Q: The target is an LRAT domain-containing protein from Ostreidae: MVGIRMVLLTVLIGALASRTFGTPLVVHHILRPIRTDCSVPEAGSKPFFYGTNNLACIYLTHIGLHRKKRSLQLPVHSFVHSFIYYDGWFAEFGTKDTTLRRHSPKNAHCGPKIMHPPAGFSKLPFDCIRRCASKYHLVFGQYNLLNNNCHYFSNRMMEVLCHEVTCPLWCL

The starting minibinder is: VRVEEAREGGRALVRVKVGDEWESFDVSDVRKFYLAVEIEADDFDVYVYAVPADDDYAQVYVFREDDEGFEEVARLRIRLN

Every structure here is computed, and every verdict on binding rests on a predicted interface rather than a measurement.

If the first step makes E23L/D54S in the binder, does predicted binding suffer?

A: No, it improves. On strand 3, the binder's Glu23 has no steady contact, while Leu23 grazes the target's Leu16. On strand 5, Ser54 gives up Asp54's faint touch on target Ala43. Such small contact changes explain little, though shedding two negative charges may help. Both edits carry forward into the incumbent, the best design so far.

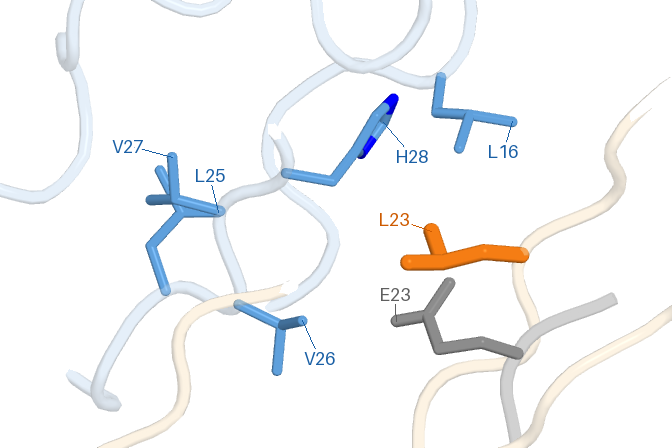
E23L near target Leu16 and Leu25 to His28, with the old side chain gray, the new one orange and target residues blue. Dashes in these pictures mark polar contacts in a single prediction; the text follows the consensus of the predictions, so the two can differ.

Q: Claim: adding E38K/Q59E gives a better predicted binder than the incumbent. Agree or disagree?

A: Agree, and both edits are kept. On strand 4, Glu38 only brushes target Val27 and His28. Lys38 forms a backbone hydrogen bond with target His29 and packs against Leu31. The pose shifts, and binder Tyr34 leaves target Ile34. Position 59 has no steady contact either way, so Lys38 is the likelier contributor, though it is not tested alone.

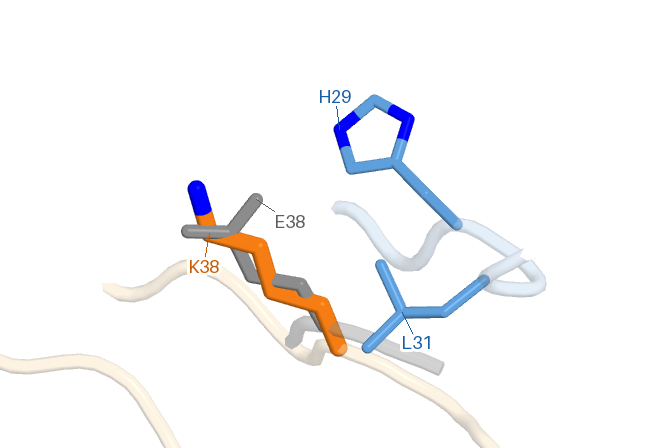
E38K with target His29 and Leu31.

Q: How does modelled binding shift with E65L/R75I?

A: It weakens sharply. Glu65, on strand 6, hydrogen-bonds to target His116 and the backbone of Ile114, and also packs against Ile114. Arg75, on strand 7, forms a salt bridge with target Asp87. Hydrocarbon side chains can make none of those polar links, which may be why no reliable pose emerges.

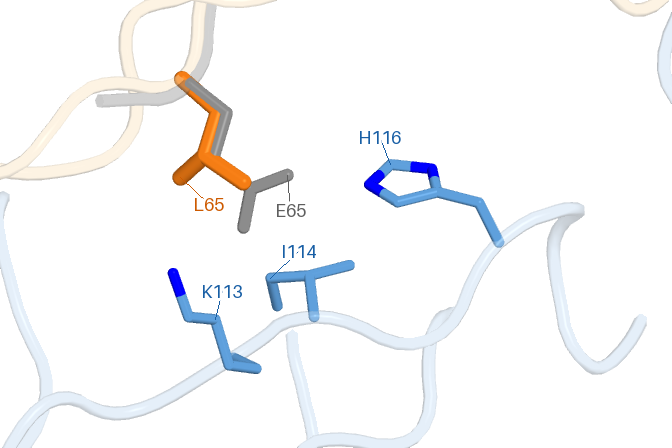
E65L laid onto the earlier design's pose, with target Lys113, Ile114 and His116.

Q: Is A53K/F70A expected to hold the target more firmly than the incumbent does?

A: No, far less firmly. Phe70, on strand 7, nestles among target Phe49, Tyr85, Phe90, Ile114 and His116, whereas Ala70 reaches only Ile114. Losing the ring from this largely aromatic patch is the probable cost. The pose shifts, and neither Lys53's new backbone hydrogen bond to target Gly44 nor fresh packing on target Leu25 and Arg32 makes up the loss.

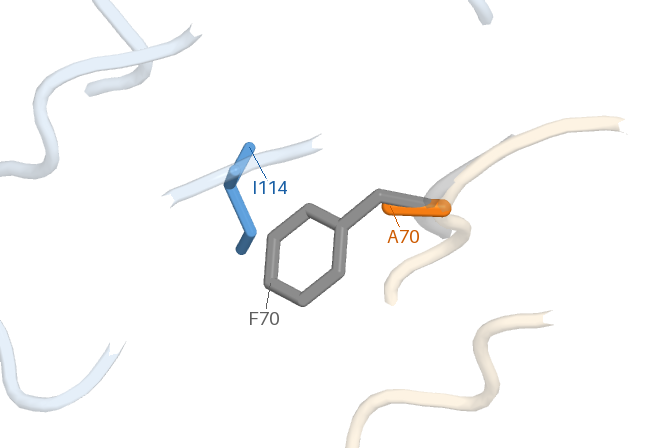
F70A with target Ile114, the old binder laid onto the new pose.

Q: Should F63M/G69I keep, gain or lose predicted binding?

A: It loses a great deal. Phe63, on strand 6, lies against target Phe49 and Tyr85, but Met63 retains only Phe49. A flat ring may suit these aromatic neighbours better than a flexible chain. Ile69 skims target His103 just as Gly69 does, though replacing glycine with a branched residue could also strain the backbone.

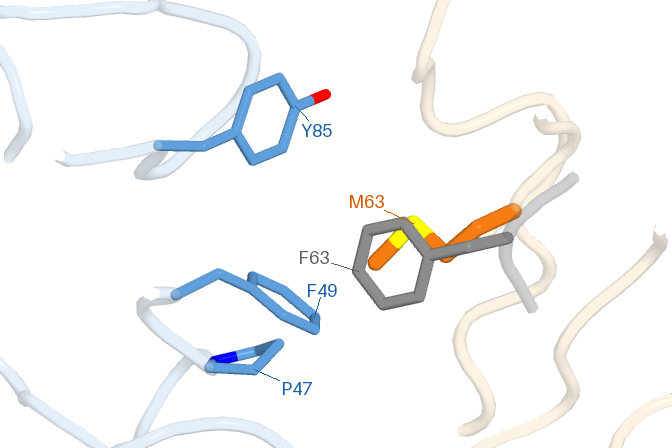
F63M with target Pro47, Phe49 and Tyr85.

Q: How does F25Y/R75K change computed affinity?

A: It lowers it. On strand 3, Tyr25 trades Phe25's packing on target His28 for a hydrogen bond to it. Lys75 keeps the positive charge but loses the salt bridge to target Asp87, merely grazing Lys46. Arginine's longer reach and broader charged tip may be what the bridge needs.

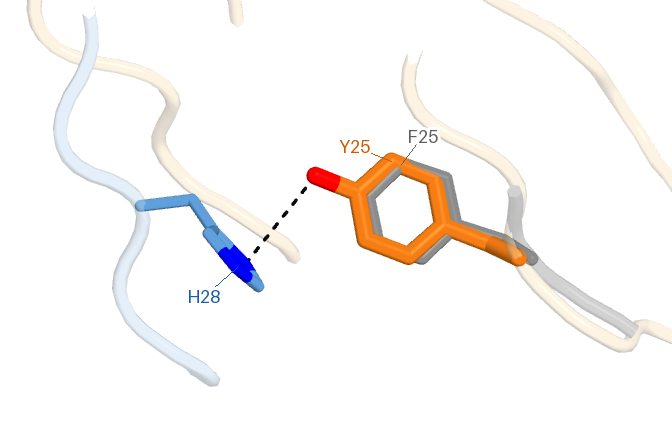
F25Y with target His28.

Q: Would E21S/E68R hurt predicted binding?

A: No, it helps, and this variant becomes the incumbent. Ser21 gives up Glu21's packing on target Val26. In a binder loop, Glu68 brushes target His103 and Ser104, while Arg68 stretches lightly across Ser104, Pro105, Ala108, His109 and Pro112. The wider reach may help, as may removing two more acids, but these faint contacts cannot settle it.

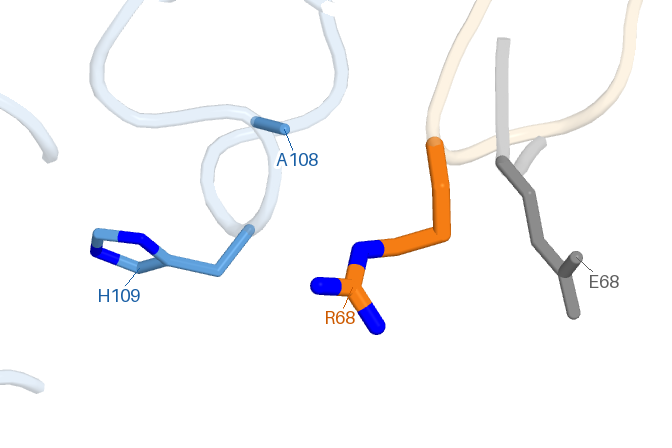
E68R with target Ala108 and His109.

Q: Claim: V18I/K38F beats the incumbent in the predictions. Agree or disagree?

A: Disagree; it fares far worse. Position 18, on strand 2, has no steady contact before or after. Lys38 only skims target Val27 and His28 in this incumbent, and Phe38 skims Val27 alone. Elsewhere, binder Glu65 stops packing on target Ile114, and binder Phe70 on target Phe90. The edits may therefore disturb the wider fit, since the local changes seem too small for such a drop.

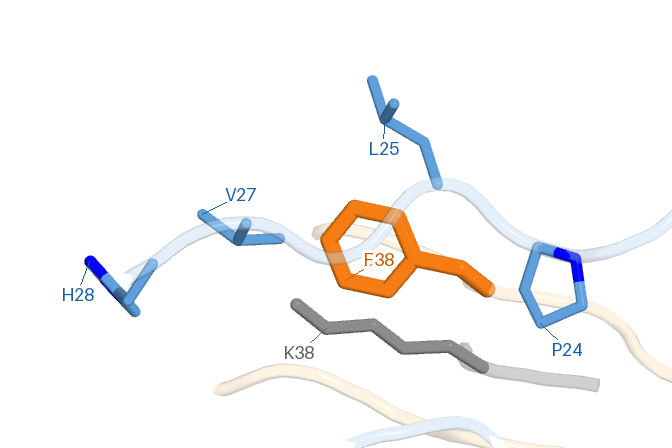
K38F with target Pro24, Leu25, Val27 and His28.

Q: Which way does modelled binding move with A36L/K38Y?

A: Steeply down, with no trustworthy pose. In the incumbent, binder Ala36 and Lys38 rest lightly along the target's Val27 to Ile30. Two bulkier side chains may crowd the approach of strand 4. An aromatic residue at 38 now features in two large losses, though each time with a second edit.

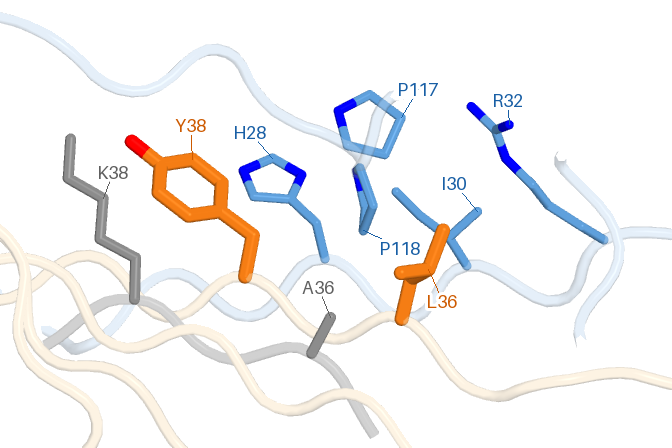
A36L/K38Y with target His28, Ile30, Arg32, Pro117 and Pro118.

Q: Does A41Y/A53L leave the target more firmly bound in the model?

A: No, less firmly. Tyr41, in a loop, gains a glancing contact with target Leu25 that Ala41 lacks. Ala53 brushes target Ala43 and Gly44, while Leu53 makes a backbone hydrogen bond with Gly44. These apparent gains leave the decline unexplained.

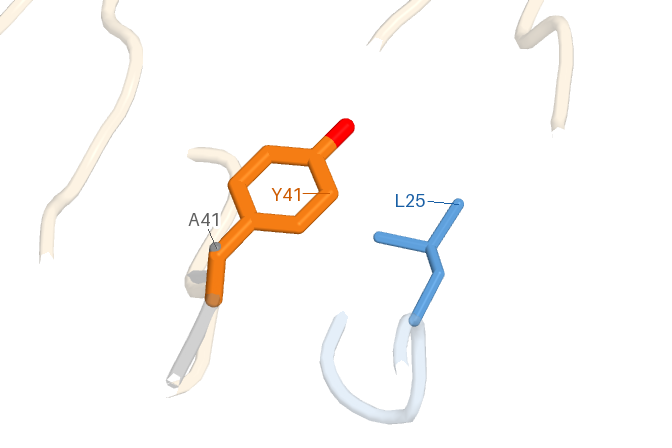
A41Y with target Leu25, the old binder laid onto the new pose.

Q: Is L23S/V37P expected to keep, gain or lose binding?

A: It keeps about the same, so the incumbent stays. Position 23 has no steady contact in either model, and Pro37 loses Val37's light touch on target His28 and His29. The pose shifts: binder Tyr34 leaves target Pro41 and Phe121, while binder Phe33, Arg68 and Phe70 gain contacts with target Phe121, Ala108 and His103, respectively. The changes may simply cancel.

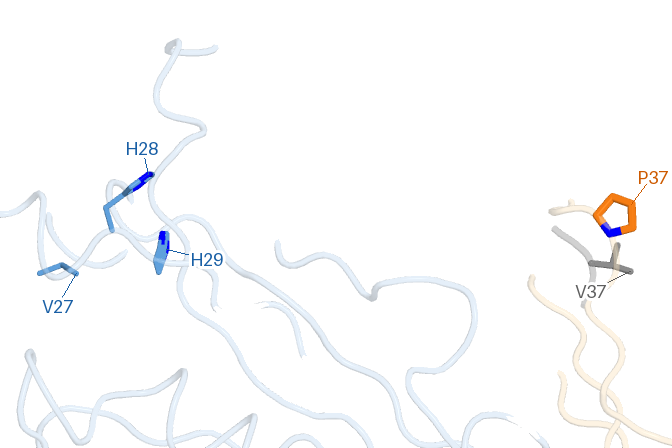
V37P with target Val27, His28 and His29.

Q: What does A36F/G69N do to predicted affinity?

A: It reduces it. Where Ala36 grazes target His29 and Ile30, Phe36 makes a backbone hydrogen bond with Ile30 and packs on Ile30, Ile34 and Pro117. Asn69 adds a faint touch on target Ser104. Other contacts form along the target's Leu25 to His29, but binder Tyr34 loses target Phe121 and binder Pro52 loses target Pro41. Bulk at 36 may improve one patch at another's expense, or the missing glycine may be the cost.

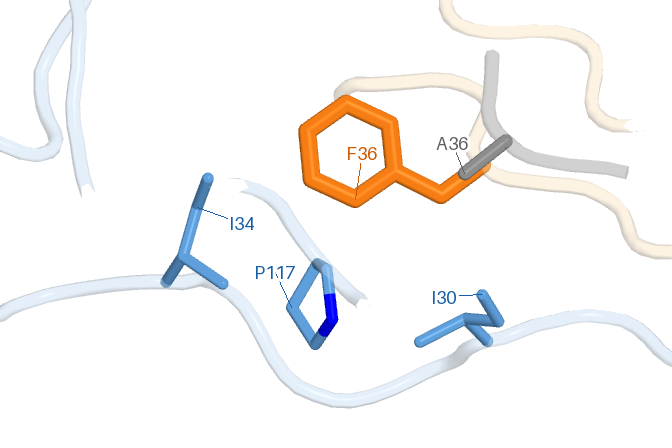
A36F with target Ile30, Ile34 and Pro117.

Q: If the binder takes on D20S/V37K, does modelled binding suffer?

A: No, it strengthens, and both edits carry forward. Val37 only brushes target His28 and His29, whereas Lys37 packs against His29 and hydrogen-bonds to it. A long chain with a polar tip plausibly suits that histidine. Binder Arg68 also settles onto target Ala108. Loop position 20 has no steady contact either way, though Ser20 removes another negative charge.

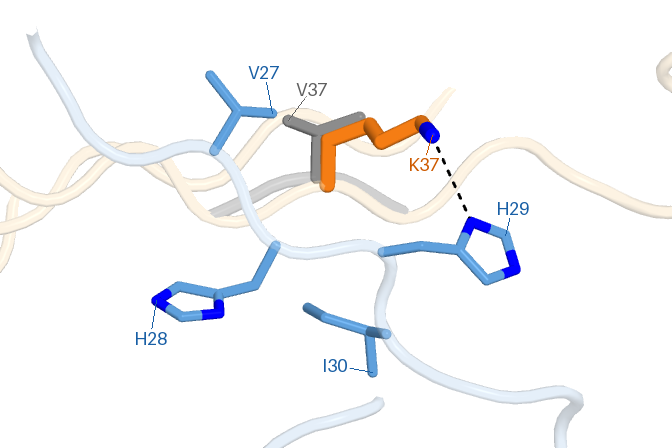
V37K with target Val27, His28, His29 and Ile30.

Q: Claim: K38G/E72R is predicted to outdo this incumbent. Agree or disagree?

A: Disagree; it falls far behind. Lys38 now makes a backbone hydrogen bond with target His28 and packs on His28 and Ile30. Gly38 keeps none of this, perhaps because glycine supports a strand poorly. On strand 7, Arg72 replaces Glu72's graze of target Tyr85 with a salt bridge to Asp87, but binder Arg75 loses its own bridge there. As the pose shifts, binder Tyr49 also leaves target Pro117, and binder Arg68 leaves target His109.

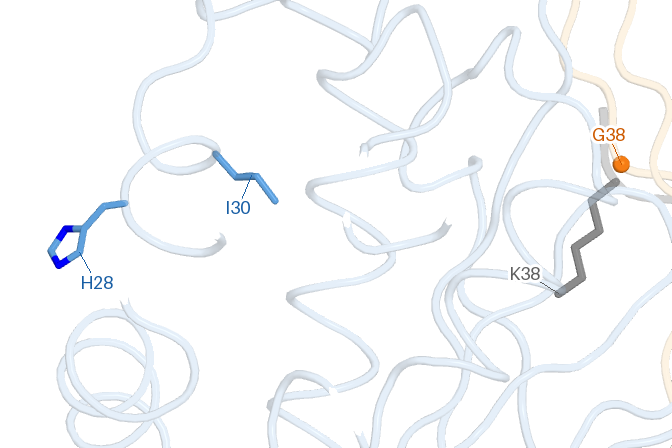
K38G with target His28 and Ile30.

Q: How does computed binding respond to E40R/A53N?

A: It weakens. Glu40, on strand 4, pairs its backbone with target Val26 and hydrogen-bonds to His28. Arg40 does neither, and binder Arg68 slips off target Ala108 and His109. Asn53 keeps the backbone bond to target Gly44 that Ala53 makes in this incumbent, so position 40 is the likelier cause.

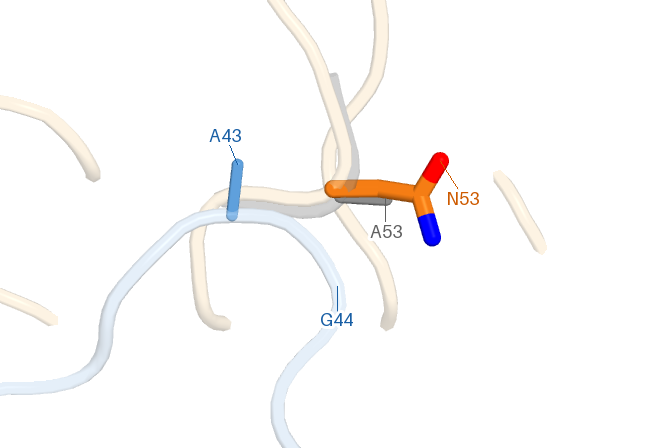
A53N with target Ala43 and Gly44.

Q: Is the target predicted to be held more firmly with F25M/E40I?

A: No, less firmly. Met25 loses Phe25's packing on target Val27, and Ile40 loses both of Glu40's hydrogen bonds. Since neither arginine nor isoleucine preserves them, glutamate's ability to accept a hydrogen bond from target His28 may help hold the strands together.

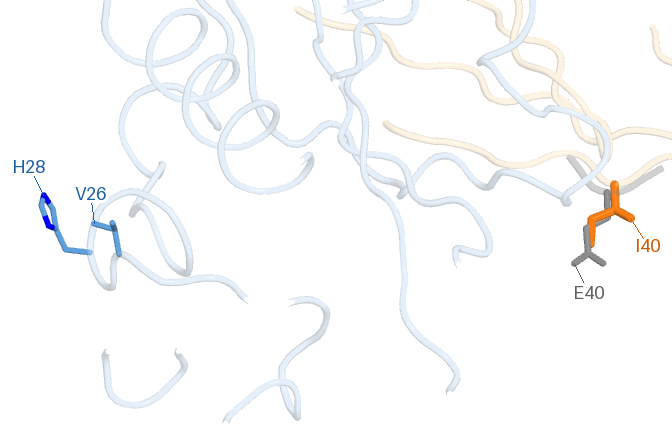
E40I with target Val26 and His28.

Q: Does Y49N/E65I keep, gain or lose binding in the model?

A: It loses heavily, and no dependable pose is found. Tyr49, on strand 5, packs against target Ile30, Phe49, Pro117 and Pro118 and hydrogen-bonds to His116. Asparagine is probably too small to cover that surface. Ile65, like Leu65 earlier, cannot make Glu65's side-chain hydrogen bonds to target Ile114 and His116. Either edit could account for the collapse.

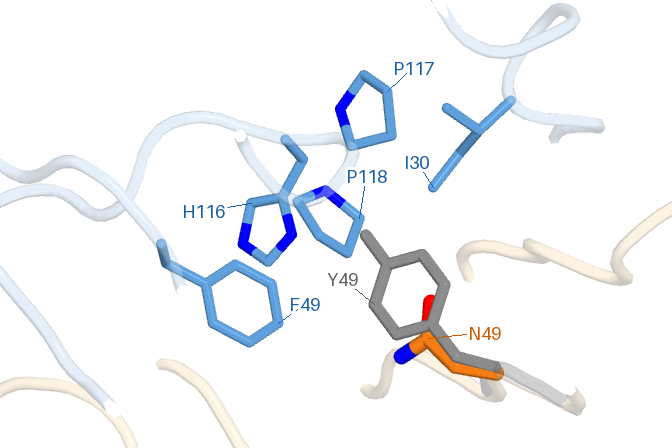
Y49N laid onto the earlier design's pose, with target Ile30, Phe49, His116, Pro117 and Pro118.

Q: Which design is best overall?

A: The one carrying D20S/E21S/E23L/V37K/E38K/D54S/Q59E/E68R. It has a confidently modelled interface and is predicted to bind far better than the start.

Its sequence is: VRVEEAREGGRALVRVKVGSSWLSFDVSDVRKFYLAKKIEADDFDVYVYAVPASDDYAEVYVFREDDRGFEEVARLRIRLN

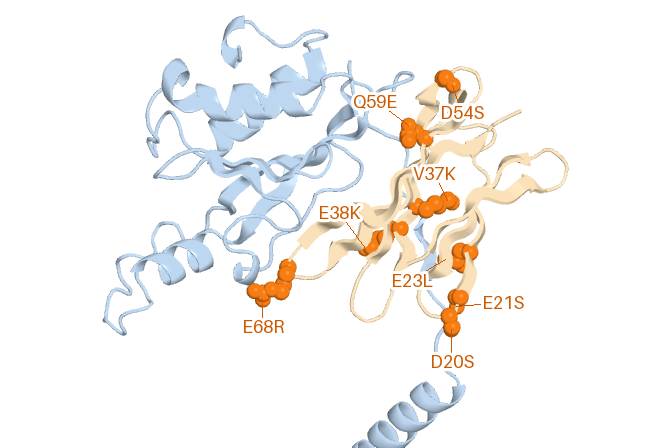
The final complex, with the target pale blue, the binder pale orange and side chains that differ from the start as orange spheres.

Q: What does this target want from a binder?

A: The predictions favor an aromatic core, with binder Tyr49, Phe63 and Phe70 around target Phe49 and its neighbours. Binder Tyr34 and Val51 cover target Pro41 and Phe121, and binder Phe25 rests on target Val27. Specific polar partners complete the fit: binder Glu65 for target Ile114 and His116, Arg75 for target Asp87, and Arg68 against target Ala108 and His109.

They also favor pairing strand 4 with the target's Val26 to Ile30, using a small Ala36, long polar side chains at Lys37 and Lys38, and an acidic Glu40. Trimming acids at the margins accompanies several gains, but Glu40 and Glu65 appear worth keeping.

They disfavor shrinking the core rings, hydrophobic residues at 65, aromatics or glycine at 38, and larger residues at 36, 53 or 69. Because all edits come in pairs, these preferences for individual positions remain inferences.